# Substitutions in a minibinder against molybdenum cofactor guanylyltransferase

The target is molybdenum cofactor guanylyltransferase.

Target sequence: MSKQDHLPAIILASGLSRRMGSDKTQMLLGGRPLIAHILERLRMQADPVWINAPSDYPLDLGIPNYADPLPDRPGPLAGVLAGLMALERHDEQYSHILTVPGDTPFLPHDLVERLRAVATTGTIILAASGGRTHPVIALWPKNLASDLAVWLDDPHHRRVFDFVDRHPRVIVDFLMVDTDLGSQDPFFNINTPEDLKQAEALLQKGI

Starting binder sequence: MPKLNEAEKEAALAYYVFLRSKRYANAERKRKNSPKLQAQFYEVKALLKSNGFTAYDLTKAFADDYWARTGGQ

Co-folded model of the target and the binder:
Amino acid sequence: MSKQDHLPAIILASGLSRRMGSDKTQMLLGGRPLIAHILERLRMQADPVWINAPSDYPLDLGIPNYADPLPDRPGPLAGVLAGLMALERHDEQYSHILTVPGDTPFLPHDLVERLRAVATTGTIILAASGGRTHPVIALWPKNLASDLAVWLDDPHHRRVFDFVDRHPRVIVDFLMVDTDLGSQDPFFNINTPEDLKQAEALLQKGI
Amino acid sequence: MPKLNEAEKEAALAYYVFLRSKRYANAERKRKNSPKLQAQFYEVKALLKSNGFTAYDLTKAFADDYWARTGGQ
């Protein structure tokens, strides 16, 4: 496959909840950090893979970290900007970057294939499942970097959909996954100890 | 606003990056920025914008410096 078939991805791990301790991306799932499961799924369908995490992130994943360039802007858009700016530092002719959150370990194996199939210049491609659009599971066109930086210069601009709704976008719906534990959202995210227990059971089923 | 030559633009941009780094360190430590730091930052930011620098240019200059200093992240 040519280098133009490689799609870069960045894992958004900068603003994770304190509810599960200081950083849930380091929680163990099947004896491995949660972030390691996400990286494993991404490496099969994206290249290069980067992380957006605090500069003192304690895990060495063997991938570049691009910390938020805007630490006083809560929410994931600062991480999206970090990804777009990281994209411009590379001499490859990438058209889009994939973002994924740091709490979604069972990403579909065809995530990139499905999103890339509808990607066009200037269009944001968003994943959806279970009647919900997941605004941080998305392909972002590289040409948005300047507009996003201008948008975030206003401290009142923080909500992801307020930015997304200003741009052309396409929604790609992903089906629920049938398992022995029932129908499961492929974008199931871990927020609580109960979520982790469910994720452990799903992992044993080979989701 | 003063019109800057290229050397003055370079110096102002370096000063902006310096001030933004201080603001970033304060944010990481959950410290307030002093009124003097705030005034200096917004003054140089406005000066650079009036001389053709975009919000992207300014953020990129900071990010390039920050990521270079934290290599091996």
């Amino acid at each position: 496959m040519s280098k133009q078939d490689h799609l870069p991805a960045i894992i958004l791990a900068s603003g994770l909840s304190r509810r599960m301790g200081s950083d849930k991306t380091q929680m163990l799932l099947g004896g491995r950090p949660l972030i390691a499961h996400i990286l494993e799924r991404l490496r099969m369908q994206a290249d290069p893979v980067w992380i957006n995490a605090p500069s003192d992130y304690p895990l060495d994943l063997g991938i570049p970290n691009y910390a938020d360039p805007l630490p006083d802007r809560p929410g994931p858009l600062a991480g999206v900007l970090a990804g777009l700016m990281a994209l411009e530092r590379h001499d490859e002719q990438y058209s889009h970057i994939l973002t994924v959150p740091g709490d979604t370990p069972f990403l579909p194996h065809d995530l990139v294939e499905r999103l890339r199939a509808v990607a066009t210049t200037g269009t944001i491609i968003l994943a959806a499942s279970g009647g919900r659009t997941h605004p941080v599971i998305a392909l972002w066109p590289k040409n948005l970097a300047s507009d996003l930086a201008v948008w975030l210069d206003d401290p009142h601009h923080r909500r992801v959909f307020d930015f997304v709704d200003r741009h052309p976008r396409v929604i790609v719906d992903f089906l629920m996954v049938d398992t022995d534990l029932g129908s499961q959202d492929p974008f199931f995210n871990i927020n609580t100890p109960e979520d982790l227990k469910q994720a452990e059971a799903l992992l044993q089923k080979g989701i | 606003m003063p019109k800057l030559n290229e050397a003055e633009k370079e110096a102002a941009l370096a000063y902006y990056v310096f001030l933004r780094s201080k603001r970033y360190a304060n944010a990481e430590r959950k410290r307030k920025n002093s009124p003097k730091l705030q005034a200096q930052f917004y003054e140089v930011k406005a000066l650079l914008k009036s001389n053709g620098f975009t919000a992207y240019d300014l953020t990129k200059a900071f990010a390039d410096d920050y990521w270079a200093r934290t290599g091996g992240q």

All structures and binding outcomes here are computed predictions, and none has been checked by experiment.

1. The starting binder is the first parent sequence. Its last residue, Q73, only grazes target N65 and Y66. What does Q73L do? Result: Computed binding stays about the same, so the parent sequence is kept. The leucine lies against target P64 and Y66, and its backbone hydrogen-bonds to target R89, but contacts at a presumably mobile chain end may be worth little.

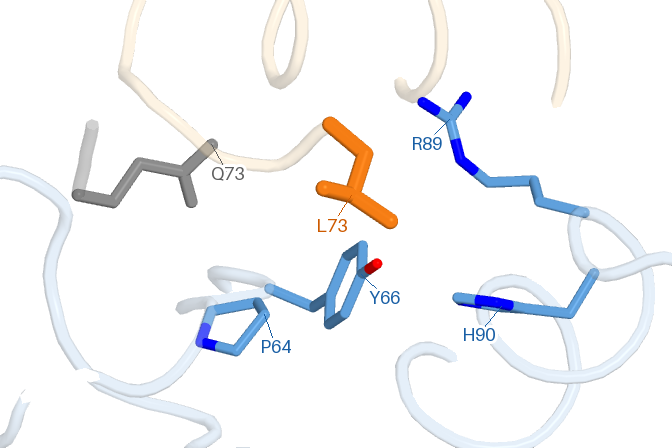
Q73L near target P64, Y66 and R89, with the old side chain gray, the new one orange and target residues blue. Dashes in these pictures mark polar contacts in a single prediction; the text counts only contacts that most of the models share.

2. Binder A63, in helix 3, makes faint contact with target P69 and M85. How does A63E fare? Result: Computed binding goes down sharply, and the variant is dropped. It has no reliably predicted pose, so its contacts cannot be read. A plausible explanation is that a larger, charged side chain fits poorly beside these nonpolar residues.

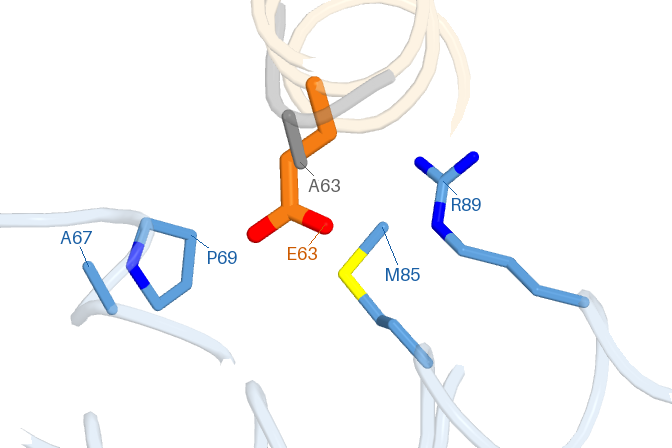
A63E with target A67, P69, M85 and R89.

3. Also in helix 3, binder T59 rests against target P69 and M85. What follows from T59V? Result: Computed binding goes up, and this variant becomes the parent sequence. Valine keeps both neighbors and adds target L70. It has nearly the shape of threonine, with a methyl in place of the hydroxyl, which probably suits this hydrophobic patch better.

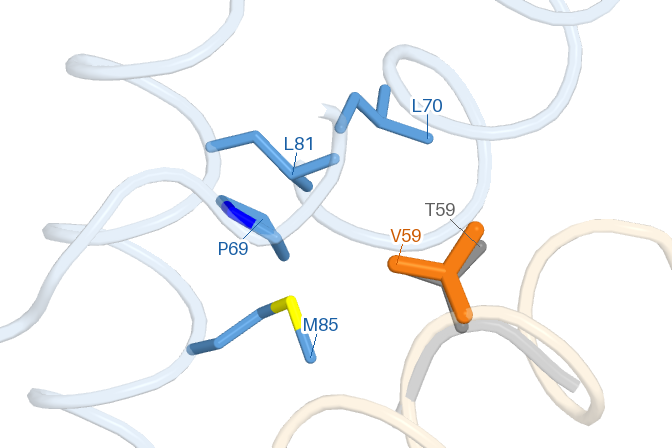
T59V with target P69, L70, L81 and M85.

4. The binder's Y66, in helix 3, hydrogen-bonds to target S55 and leans on both S55 and A67. What is the effect of Y66F? Result: There is little change in computed binding, and the parent sequence stands. The hydrogen bond goes with the hydroxyl, while the ring keeps its contacts, suggesting that the bond contributes little.

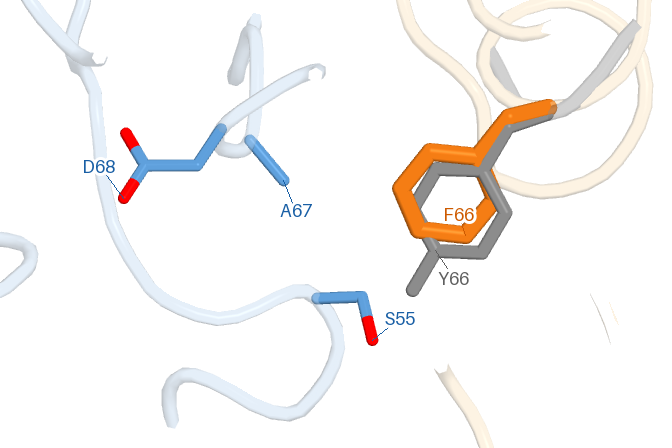
Binder Y66F with target S55, A67 and D68.

5. Binder F18, in helix 1, has no lasting contact with the target. What happens with F18A? Result: Computed binding holds level, and the substitution is not kept. Alanine is likewise out of contact, as expected for a position away from the interface. A hydrogen bond appears between binder E28 and target S55, without evident benefit.

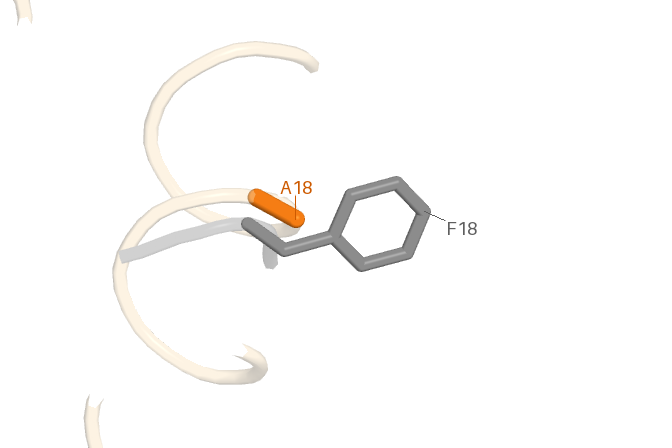
F18A, with no target residue close enough to be drawn.

6. Binder A55, in helix 3, sits against V150 and D153 on a target helix. How does A55N compare? Result: Computed binding goes down, so alanine stays. Asparagine touches target A149 and D153 and hydrogen-bonds to the A149 backbone, but it gives up V150, and binder Y56 loses contact with target M85. The larger polar group seems to disturb a close fit by more than its hydrogen bond repays.

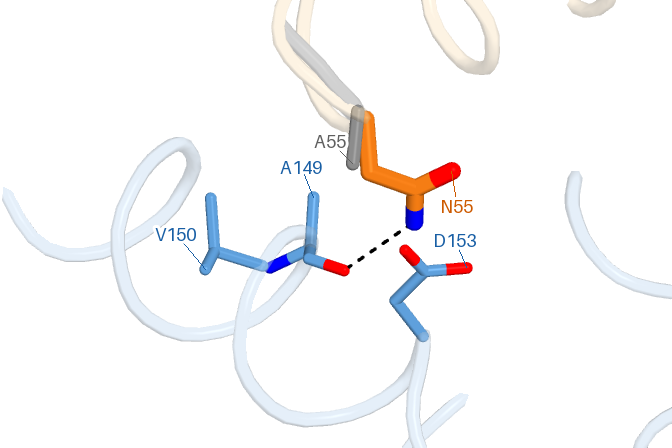
A55N with target A149, V150 and D153.

7. In helix 1, binder A27 just brushes target P71. What does A27L bring? Result: Computed binding is essentially unchanged, and the parent sequence is retained. Leucine makes fuller contact with P71, while binder Y66 no longer lies against target S55. The small gain and loss may offset each other.

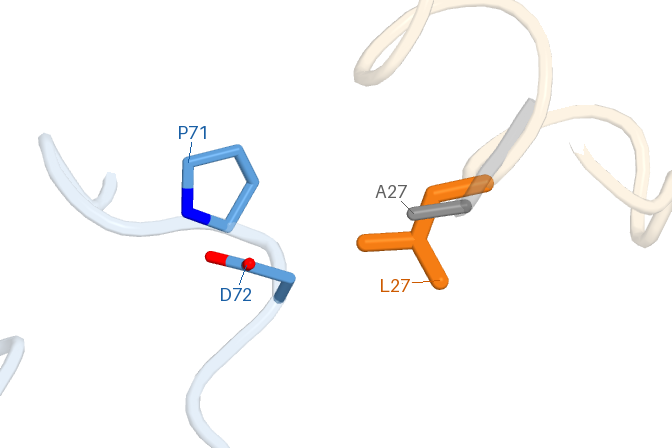
A27L with target P71 and D72.

8. Binder T70, in helix 3, touches target S55. What comes of T70Y? Result: Computed binding stays where it was, and threonine is kept. Tyrosine touches the same serine and finds no new partner, so its extra surface apparently goes unused.

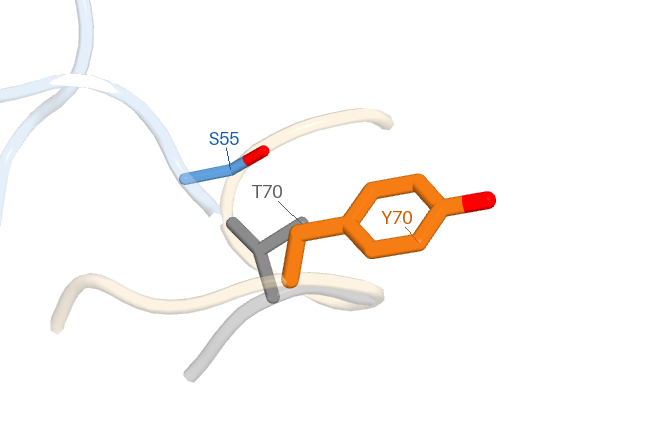
T70Y with target S55.

9. Binder G72, in the C-terminal tail, lightly touches target N65 and Y66. How does G72Y perform? Result: Computed binding hardly moves, leaving the parent sequence in place. The tyrosine settles against target G62, I63 and P64. As with Q73L, added contact from the tail seems to count for little.

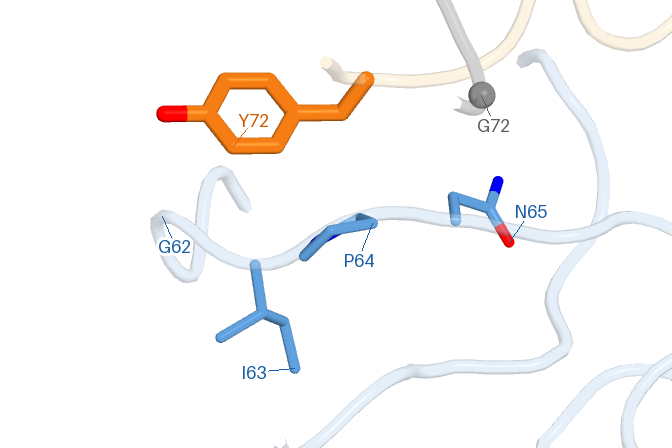
G72Y with target G62, I63, P64 and N65.

10. Binder A55 lies against target V150 and D153 in the parent sequence. What does A55E do? Result: Computed binding goes down, and the variant is set aside. Glutamate keeps both contacts, and binder Y56 gains contact with target E88, but the new negative charge sits close to that of D153. Repulsion probably contributes, although the loss with neutral asparagine suggests that size or polarity also matters here.

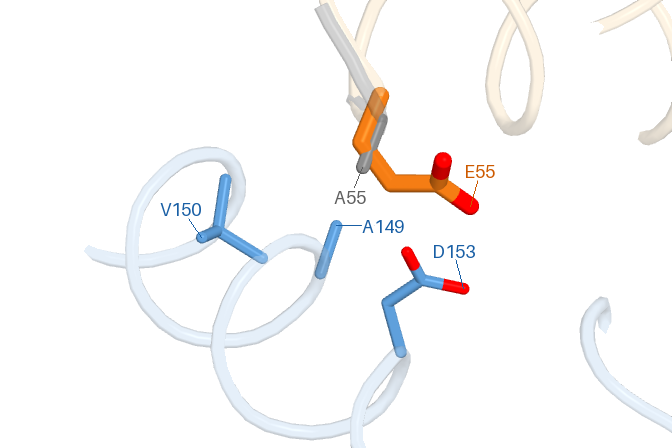
A55E with target A149, V150 and D153.

11. Binder K30, in the loop after helix 1, has no regular partner on the target. What is the outcome of K30E? Result: The charge reversal leaves computed binding about level and is not carried forward. Glutamate only skims target S17 and R18, forming no salt bridge, and binder E28 again hydrogen-bonds to target S55. The position is probably too peripheral for its charge to matter much.

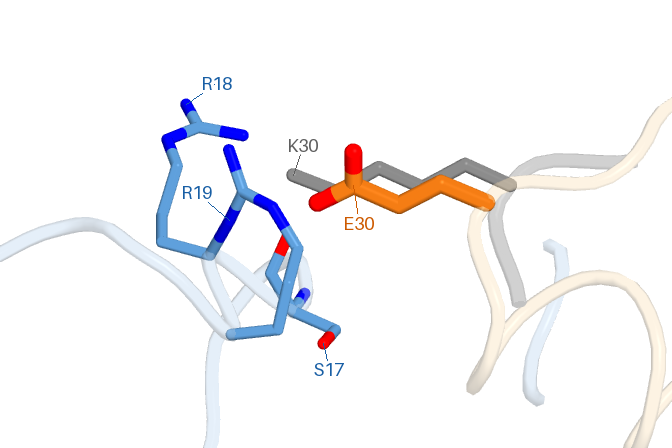
K30E with target S17, R18 and R19.

12. In the parent sequence, binder R20 in helix 1 forms a salt bridge with target D72. How does R20E fare? Result: Computed binding goes up, and the variant, which also carries T59V, is the new parent sequence. Glutamate lies against target P71, and the salt bridges to D72 from both R20 and binder R23 disappear. Meanwhile binder Y24 gains contact with target L70, binder A27 with D72, and binder A63 with P69. Charge pairing alone would suggest the opposite outcome; the likely explanation is a closer fit along this target loop that outweighs the lost bridges.

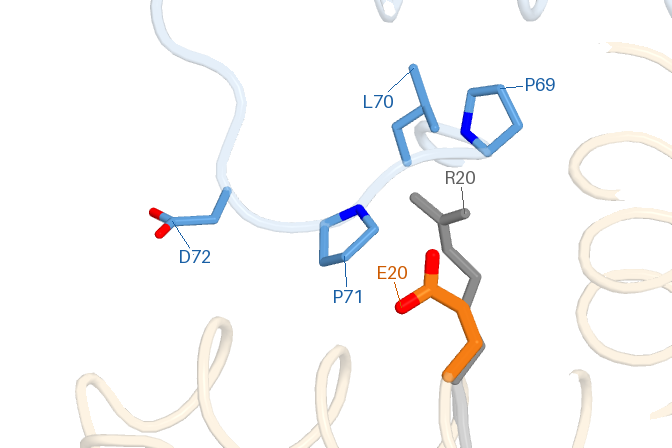
R20E with target P69, L70, P71 and D72.

13. The binder's terminal Q73 now rests on target P64. What does Q73V change? Result: Computed binding remains much the same, and glutamine stays. Valine touches target Y66 instead of P64. Since leucine also made no clear difference, this position appears to have little preference.

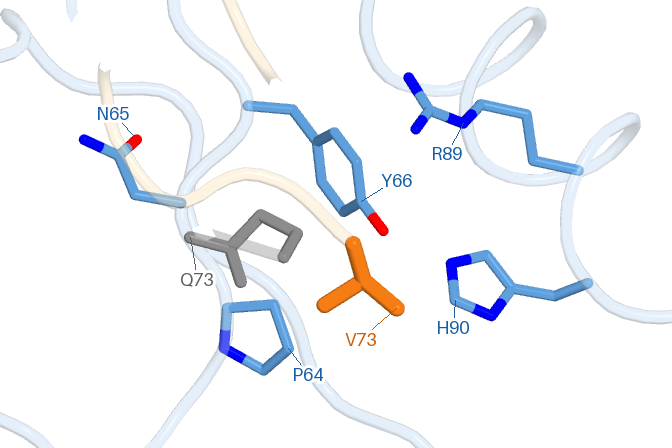
Q73V with target P64, N65, Y66 and R89.

14. Binder Y56, in helix 3, lies among target M85, A145, S146 and A149 and hydrogen-bonds to target E88. What is the effect of Y56F? Result: No clear shift appears in computed binding, so the parent sequence is kept. Phenylalanine holds the same ring contacts without the bond to E88. The ring probably supplies most of what this position offers, since an exposed hydrogen bond must compete with water.

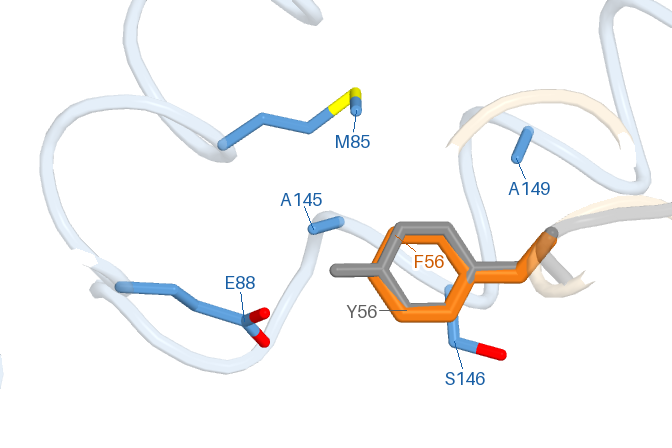
Y56F with target M85, E88, A145, S146 and A149.

15. Binder A63 now sits against target P69. What happens with A63D? Result: Computed binding goes down by a large margin, and alanine is retained. Aspartate trades P69 for target M85 and forms a salt bridge and a backbone hydrogen bond with target R89. Binder R23 regains its bridge to target D72, and binder E28 bonds to target S55. However, binder Y24 no longer lies against target D68 and L70, and binder A27 leaves D72. Together with A63E, this suggests that a larger acidic residue here spoils the close fit, at a cost the new polar bonds cannot cover.

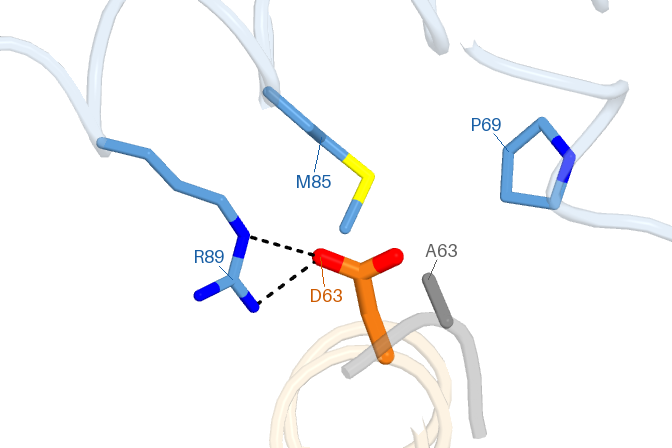
A63D with target P69, M85 and R89.

16. From helix 2, binder K49 forms a salt bridge with target D153. How does K49N compare? Result: Computed binding is about equal, and the substitution is not adopted. The shorter, neutral asparagine makes no lasting target contact. The bridge seems dispensable, perhaps because binder K45 also pairs with D153.

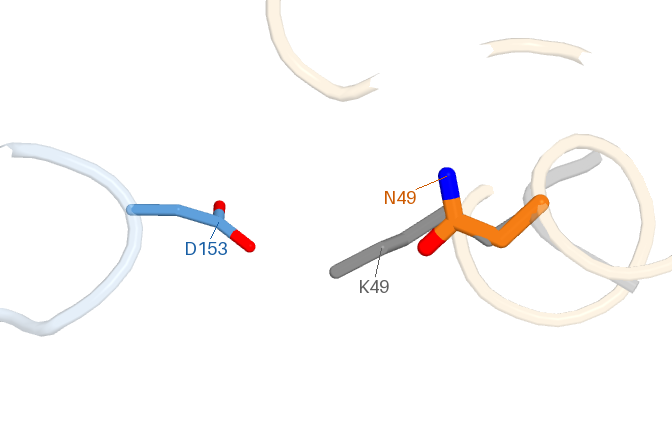
K49N with target D153.

17. Binder Y24, in helix 1, lies against target D68, L70 and P71 and hydrogen-bonds to the D68 backbone. What follows from Y24R? Result: Computed binding goes down, so tyrosine stays. Arginine keeps the hydrogen bond and the P71 contact but does not fit against D68 and L70. Binder A27 and A63 lose target D72 and P69, respectively, while binder E28 gains a bond to target S55 and binder F62 reaches P71. A flat ring probably covers this loop better than a flexible, charged chain.

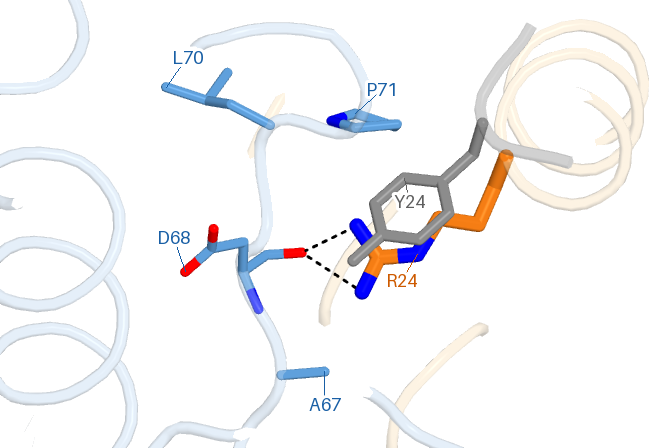
Y24R with target A67, D68, L70 and P71.

18. Binder K30, in its loop, still makes no consistent contact with the target. What does K30G do? Result: Computed binding shows no real change, and the parent sequence stands. Glycine is also out of contact, which fits the view that this side chain adds little to the interface.

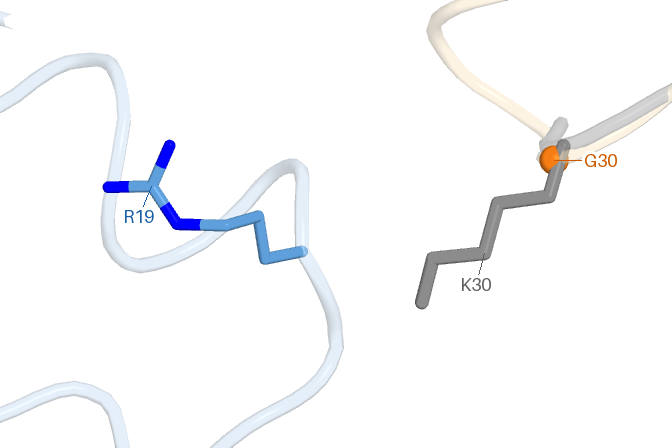
K30G with target R19.

The best design overall carries T59V and R20E. Its computed binding is far above that of the starting binder, and its interface is predicted with confidence.

Final binder sequence: MPKLNEAEKEAALAYYVFLESKRYANAERKRKNSPKLQAQFYEVKALLKSNGFTAYDLVKAFADDYWARTGGQ

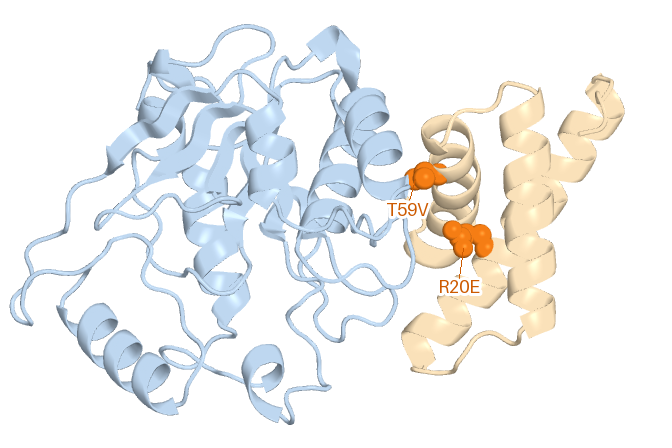
The final complex, with the target pale blue, the binder pale orange and the side chains changed by R20E and T59V as orange spheres.

For this target, the predictions favor a close, largely nonpolar fit against the loop from D68 to D72 and the nearby M85. On the binder, that means valine over threonine at 59, tyrosine over arginine at 24, and a small alanine at both 55 and 63. At binder position 20 they favor glutamate over arginine, apparently for the fit it allows around it. Tyrosine and phenylalanine serve about equally at binder positions 56 and 66.

Other modelled contacts were never varied, so their worth is untested. Binder W67 lies against target Y66, A82, M85 and R89 and hydrogen-bonds to the target A67 backbone. Binder K60 and F62 touch target M85 and P69, while binder D64 and K45 form salt bridges with target R89 and D153, respectively.

The predictions argue most strongly against acidic residues at binder position 63, and also against asparagine or glutamate at 55 and arginine at 24. The substitutions tried at binder positions 18, 27, 30, 49, 70, 72 and 73 make little difference. Above all, the predictions favor preserving the central fit over adding a hydrogen bond or salt bridge that disturbs it.